Interviewer: A lone aromatic residue, a phenylalanine, sits among the strands and loops of this site on an acyl-CoA thioester hydrolase from Lachnospiraceae.

The target is: MKEIIIQRPFSYERTAYYYETDQMGIVHHSNYIRWMEEARIAYMASMGLPYKAVEEASVLIPVLSAQCEYKNYVKFDETVEIFPSLTYFNGIRMTIEYRMVHKESGKICAVGSTGHCFTTPDMKPLSLKKSNREMYDIFMKAMESGQKETV

The starting minibinder is: EIVVRIDDDTITVSLEYDGKEIDVRIYKRGKNSLSVYVNDEREDVSADDDDGVFTFSYENLRFVIDIDSPEDYYLTIKDTDEDDILASLRIR

Here is the predicted structure of the unmutated complex.
């Protein structure tokens, strides 16, 4: 038996724009990857790591992979609520998983994931545990919450 | 605050909403079959024609369960009055 206590989860709200849709008003699947990026940036800001502050600390976070599974289409002017969860972080790599929910119905539109590493501005590998302990601790705390959201 | 308990074939959701305690018990009966009780009363569950998406409501709360596979579910809880998603979980 597992027991989980849920607080209000972080989410990023995105309404589909006209130019993101085809002539039937259906969102083209490529836009979901851009939506994951928007959600990731907002998610990191919510944990106290806006990308500007990360860059000022001389840390870059390149994307190594992006994956998306499409379950239900989204139409022009419909709203999707995106729930990013940091499910893996070891100071060198991280994985964020995304649940994308059609806000009106509550149904899953898509699920996705992105994989990342950490580098200097020169694109040399970093270990946050060694080079930026404060940032490392923030990500470790965020992973604790994110793993509860993916039981 | 929402408390979710997960046991073999049972998901229990306990929350306080609008000053009332709500206890939802979800039984997995098969690949495309759920039984739902809210405060010990059986609730009707709507299923999509397409596959594995089950919806039920209690007052202003809508529960959506998306069965992606026998061992991989998604649970969404929505407050329809506030137009607000209270919980989004992946259960595997």
């Amino acid at each position: 038996m597992k027991e989980i206590i849920i607080q209000r989860p972080f989410s990023y709200e995105r309404t589909a724009y006209y130019y993101e849709t085809d002539q039937m008003g259906i969102v083209h699947h490529s836009n979901y990857i851009r939506w994951m990026e928007e959600a990731r940036i907002a998610y990191m800001a919510s944990m106290g790591l806006p990308y500007k502050a990360v860059e000022e600390a001389s840390v870059l976070i390149p994307v190594l992979s992006a994956q998306c599974e499409y379950k239900n289409y989204v139409k022009f002017d419909e709203t999707v609520e995106i729930f990013p969860s940091l499910t893996y972080f070891n100071g060198i790599r991280m994985t964020i998983e995304y649940r994308m929910v059609h806000k009106e119905s509550g149904k899953i539109c898509a699920v996705g994931s992105t994989g990342h590493c950490f580098t200097t501005p020169d694109m040399k590998p970093l270990s946050l545990k060694k080079s930026n302990r404060e940032m490392y601790d923030i990500f470790m705390k965020a992973m604790e919450s994110g793993q509860k959201e993916t039981v | 605050e929402i408390v979710v308990r997960i046991d073999d074939d049972t998901i229990t959701v306990s929350l306080e909403y609008d000053g009332k305690e709500i206890d939802v018990r979800i039984y997995k009966r098969g690949k495309n079959s759920l039984s739902v009780y809210v405060n010990d009363e059986r609730e009707d569950v709507s299923a999509d024609d397409d596959d594995g998406v089950f919806t039920f409501s209690y007052e202003n709360l809508r529960f959506v369960i998306d069965i992606d596979s026998p061992e991989d579910y998604y649970l969404t809880i929505k407050d329809t009055d506030e137009d607000d998603i209270l919980a989004s979980l992946r259960i595997r």

What are we judging?

Designer: Every structure and outcome is an in silico prediction, with nothing measured. The binder's first strand pairs with the target's N-terminal strand, while its last runs past the target's Phe83 and pairs with the C-terminal tail.

Interviewer: The first trial is R5M. The binder's Arg5 rests against target Met1 and Glu3.

Designer: Predicted binding is about the same. Methionine touches both residues too, and the change is dropped.

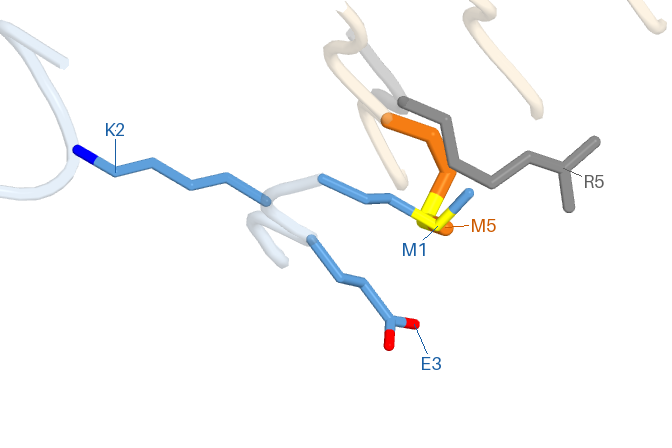
R5M beside target Met1, Lys2 and Glu3, with the old side chain gray, the new one orange and the target's residues blue. These views use one predicted model apiece and draw its polar contacts as dashes; some don't hold up in repeat predictions, and the text doesn't count them.

Interviewer: What about L86M, where the last strand's leucine only grazes target Pro9?

Designer: The modelled interface improves, making this the current lead. Methionine is just as marginal a contact, so the gain has no clear explanation.

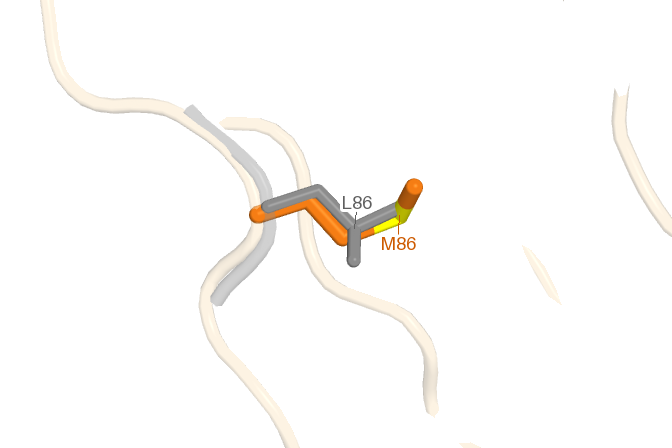
L86M, with no target residue close enough to be drawn.

Interviewer: R92Q alters the binder's last residue, which forms a salt bridge with target Glu97 and a backbone hydrogen bond with Lys2.

Designer: It underperforms in silico. The backbone bond survives, but neutral glutamine loses the salt bridge, the likely cost.

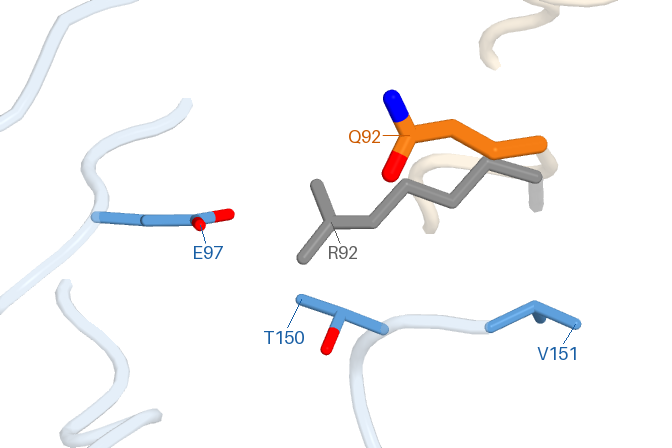
R92Q with target Glu97, Thr150 and Val151.

Interviewer: Now I2M+I6L+T76V+A87Y. The binder's Ile2 and Ile6 pair with the backbone of target Ile6 and Lys2, respectively. Its Thr76 hydrogen-bonds to target Gly106, and its Ala87 touches target Ile6.

Designer: Predicted binding is stronger, and all four join the current lead. The pairing holds, and Leu6 reaches target Val151. Val76 trades its hydrogen bond for contact with target Val101, while Tyr87 spreads across target Ile6, Gln7 and Arg8. Broader nonpolar packing may explain it, though no single change can take credit.

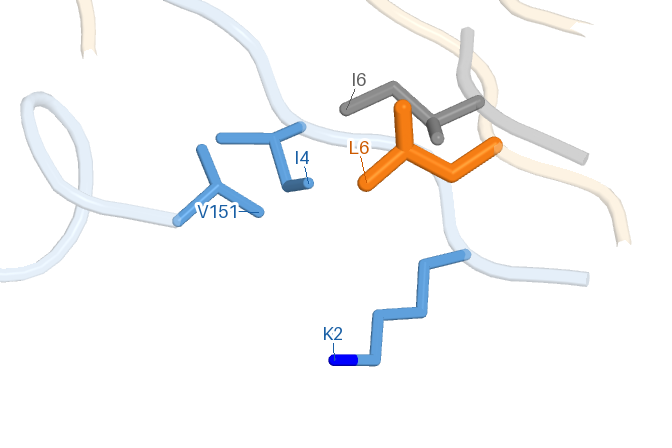
I6L with target Lys2, Ile4 and Val151.

Interviewer: And V4I? The binder's Val4 pairs with the backbone of target Ile4.

Designer: It makes little difference in silico. Isoleucine adds contact with target Ile4, Ile6 and Val151 without evident benefit, so valine stays.

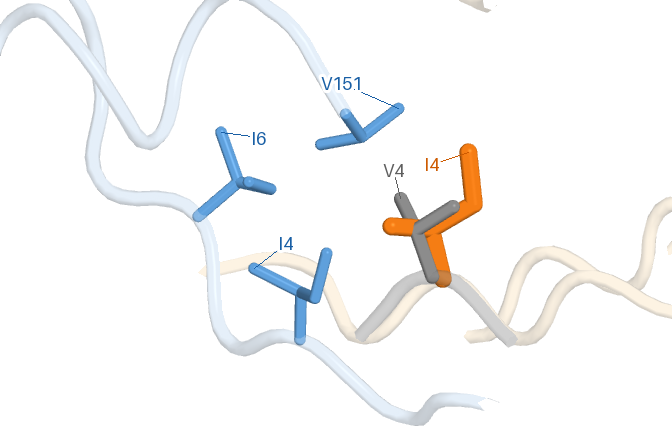
V4I with target Ile4, Ile6 and Val151.

Interviewer: Take L6R+D48N+K78E+M86I. On the target, Leu6 engages Lys2 and Val151, Asp48 pairs with Lys107's charge, Lys78 bonds to the backbone of Lys103 and Glu104, and Met86 now holds Arg8.

Designer: The modelled interface deteriorates. Arg6 loses the strand pairing, Asn48 the salt bridge, Glu78 the loop hydrogen bonds, and Ile86 the backbone bond to target Arg8. Any of these could contribute.

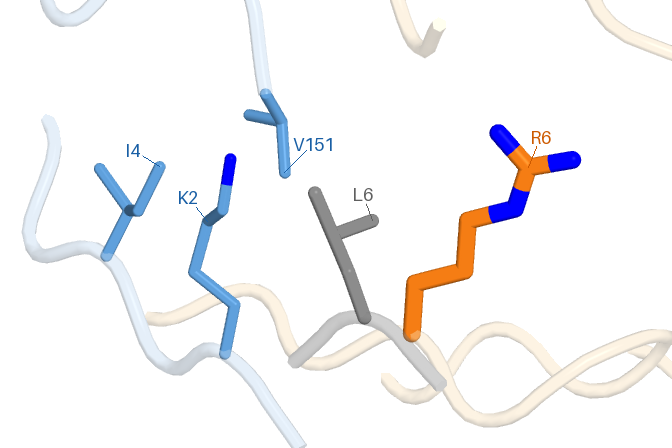
L6R with target Lys2, Ile4 and Val151.

Interviewer: What does K78Y do alone, given the lysine's bonds to that target loop?

Designer: Predicted binding is weaker. Tyrosine leans on target Lys103 but makes neither hydrogen bond. Lysine's flexible, positive tip probably suits the loop's backbone carbonyls better than a ring or an acid does.

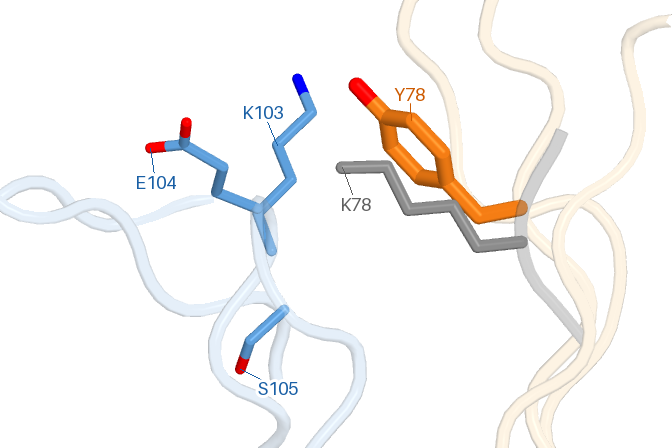
K78Y with target Lys103, Glu104 and Ser105.

Interviewer: Next is R5D+L6E+D7W+R90L. Arg5 now has a salt bridge to target Glu3, Leu6 meets target Lys2 and Val151, and Asp7 brushes target Met1. Arg90 binds target Glu97 and pairs with the tail.

Designer: This set underperforms the current lead in silico. Trp7 settles against target Met1 and Leu90 keeps the tail pairing, but both salt bridges go and Glu6 pulls away. Losing leucine's anchorage to a charged residue may again matter.

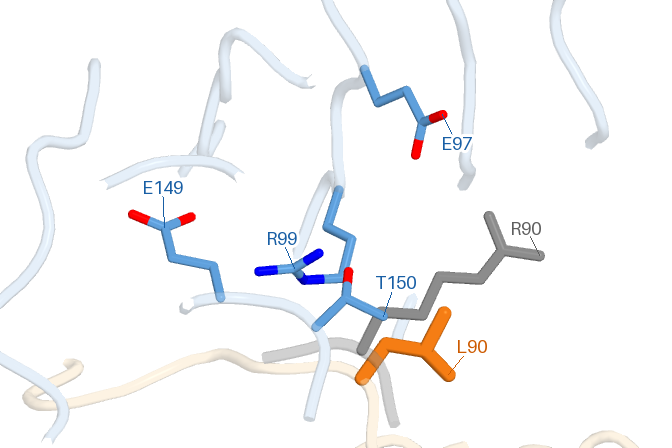
R90L with target Glu97, Arg99, Glu149 and Thr150.

Interviewer: How about M2L? The binder's Met2 lies against target Ile6 and bonds to its backbone.

Designer: The prediction hardly moves, so methionine remains. Leucine loses the packing but keeps the backbone bond, perhaps the more important contact.

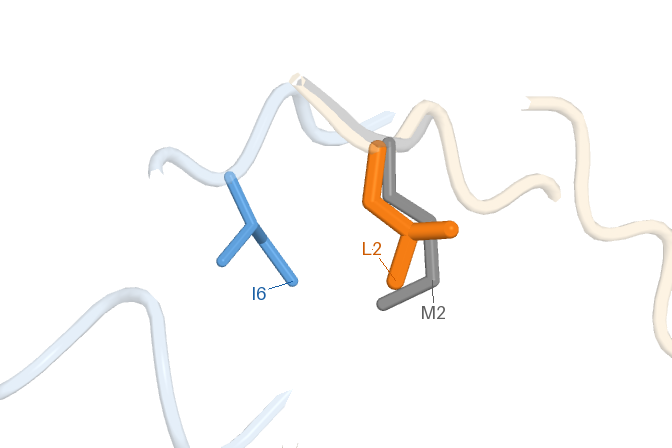
M2L with target Ile6.

Interviewer: In S88V, the binder's serine touches target Phe83 and hydrogen-bonds to Arg99 through both backbone and side chain.

Designer: Valine outperforms it in silico and enters the current lead. It gives up the side-chain bond, keeps the backbone one, and nestles against target Phe83, Arg99 and Val101. A branched, strand-favoring side chain plausibly fills this largely nonpolar patch better.

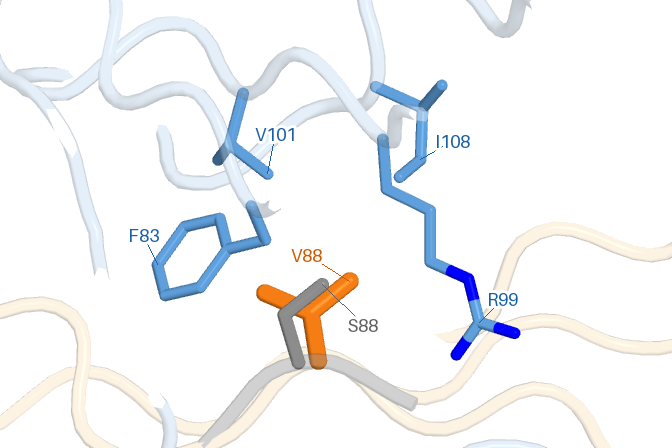
S88V with target Phe83, Arg99, Val101 and Ile108.

Interviewer: And D7N, where the binder's aspartate sits against target Met1?

Designer: Predicted binding is essentially unchanged, and aspartate stays. Asparagine makes only glancing contact, suggesting this edge position matters little.

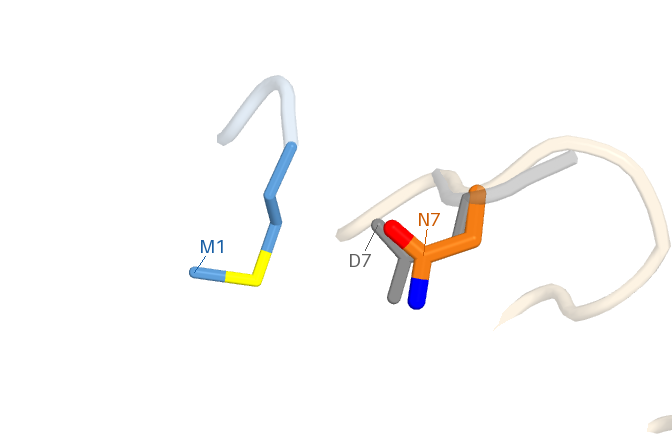
D7N with target Met1.

Interviewer: Consider R5E+Y74F+Y87F+L89Q. Arg5 binds target Glu3, and Tyr74 covers target Arg99, Ile108 and Val111. Tyr87 spans target Ile6, Arg8 and Pro9, while Leu89 meets target Ile6, Glu149 and Val151.

Designer: The modelled interface deteriorates sharply. Glu5 faces a like charge, Phe74 leaves target Arg99, and Phe87 retains only target Ile6. Gln89 swaps its packing for a hydrogen bond to target Glu149. Repulsion and lost nonpolar contact probably combine, in unknown shares.

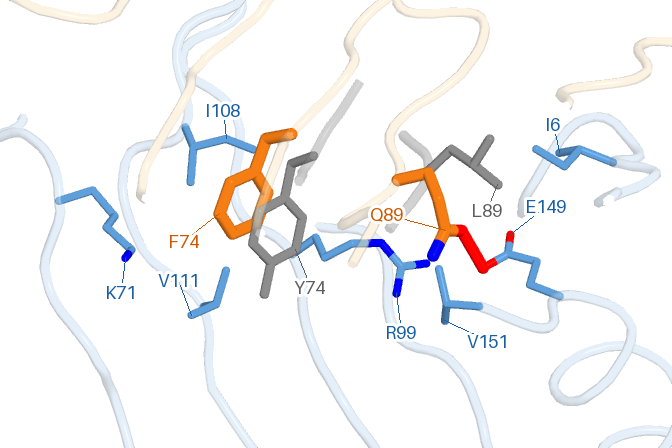
Y74F and L89Q with target Ile6, Lys71, Arg99, Ile108, Val111, Glu149 and Val151.

Interviewer: Then E1D+V3I+V76S+R90N. On the target, Glu1 touches Ile5 and bonds to Gln7, Val3 touches Glu3, Val76 rests on Gly106 and Ile108, and Arg90 pairs with the tail.

Designer: The result is weaker predicted binding. Ile3 and Asn90 preserve their contacts, but Asp1 loses the bond to target Gln7, and Ser76 exchanges packing for a bond to target Gly106. The binder's Val88 also loses its bond to target Arg99. No one cause stands out.

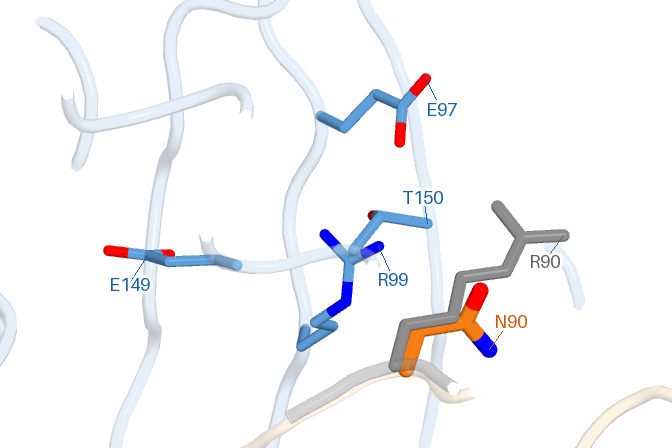
R90N with target Glu97, Arg99, Glu149 and Thr150.

Interviewer: What of M2L+D83N+D84E+M86L? Met2 pairs with target Ile6, Asp83 lies near the like-charged target Glu104, and Asp84 and Met86 both hold target Arg8.

Designer: It ties in silico and isn't kept. Asn83 removes the apparent repulsion, while the strand pairing and the hold on target Arg8 persist, as might be expected of conservative changes.

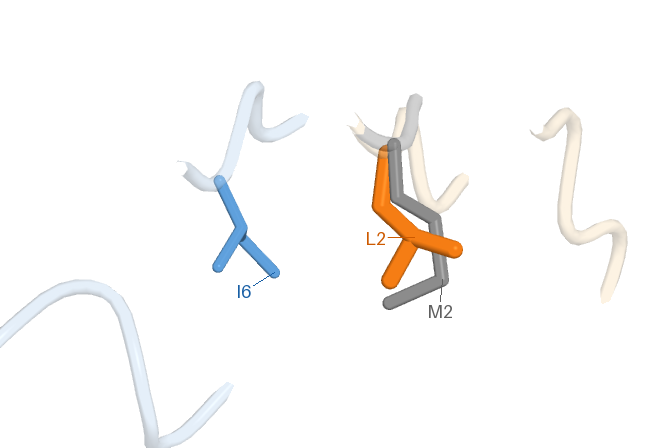
M2L with target Ile6.

Interviewer: D66M replaces a binder aspartate that only skims target Lys71 and Ile108.

Designer: The modelled interface holds level, so aspartate remains. Methionine reaches target Lys107 and Ile108, but the binder's Val53 and Ile85 each lose a contact, possibly cancelling the gain.

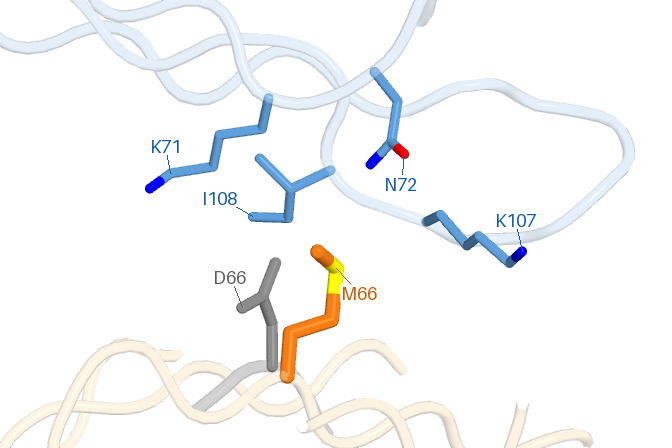
D66M with target Lys71, Asn72, Lys107 and Ile108.

Interviewer: And R92N? The binder's Arg92 now touches target Thr150 and pairs with Val151's backbone.

Designer: Predicted binding is much the same, and arginine stays. Asparagine keeps the backbone bond. Unlike in the glutamine trial, there is no salt bridge to lose, which may explain the difference.

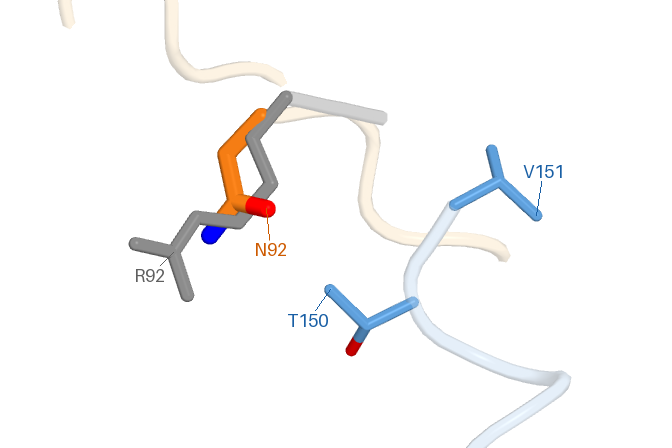
R92N with target Thr150 and Val151.

Interviewer: What happens with R5Y, given the arginine's salt bridge to target Glu3?

Designer: It neither gains nor loses appreciably in silico. Tyrosine lies against target Met1 and Glu3, as methionine does, so packing can apparently stand in for the charge.

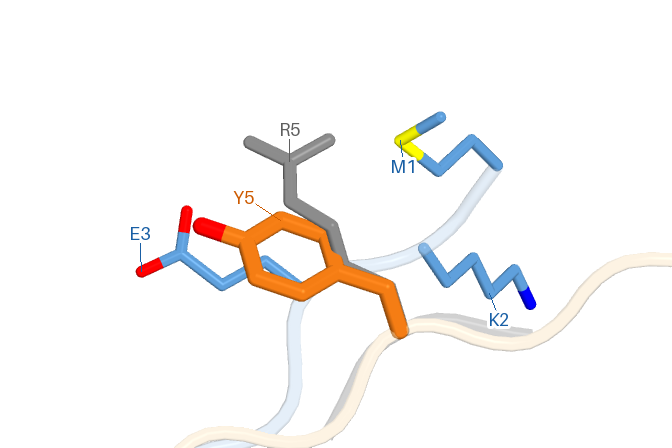
R5Y with target Met1, Lys2 and Glu3.

Interviewer: Which design comes out best?

Designer: The one carrying I2M+I6L+T76V+L86M+A87Y+S88V. Its predicted binding is far stronger than the starting design's, and its modelled interface is confident.

Its sequence is: EMVVRLDDDTITVSLEYDGKEIDVRIYKRGKNSLSVYVNDEREDVSADDDDGVFTFSYENLRFVIDIDSPEDYYLVIKDTDEDDIMYVLRIR

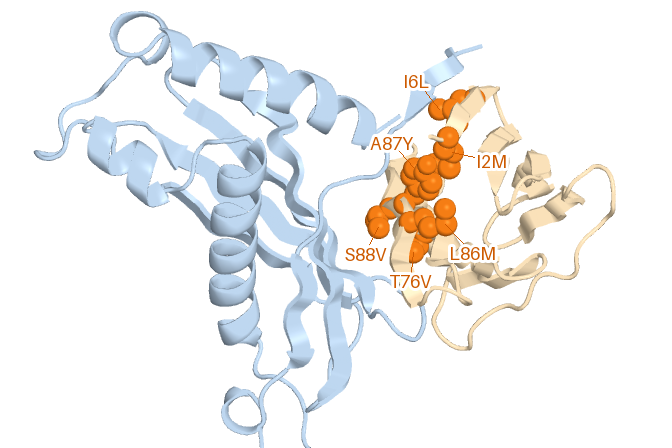
The final complex, with the target pale blue, the binder pale orange and side chains that differ from the start as orange spheres.

Interviewer: So what does this target want from a binder?

Designer: The predictions favor backbone pairing at both ends of the target, through binder positions 2, 4 and 6 at its N-terminus and 90 and 92 at its tail. They favor valine at 88, against target Phe83 and Val101, and lysine at 78, for the backbone of target Lys103 and Glu104. Methionine helps at 86 for unclear reasons, though leucine is tolerated alongside other changes.

Grouped changes suggest, less firmly, leucine at 6 and 89, valine at 76 and tyrosine at 74 and 87. Binder positions 5, 7 and 66 allow some variety. The predictions argue against acids facing target Glu3, charges at binder position 6, polar replacements at 76 and 89, and giving up a salt bridge to target Glu97 where one forms.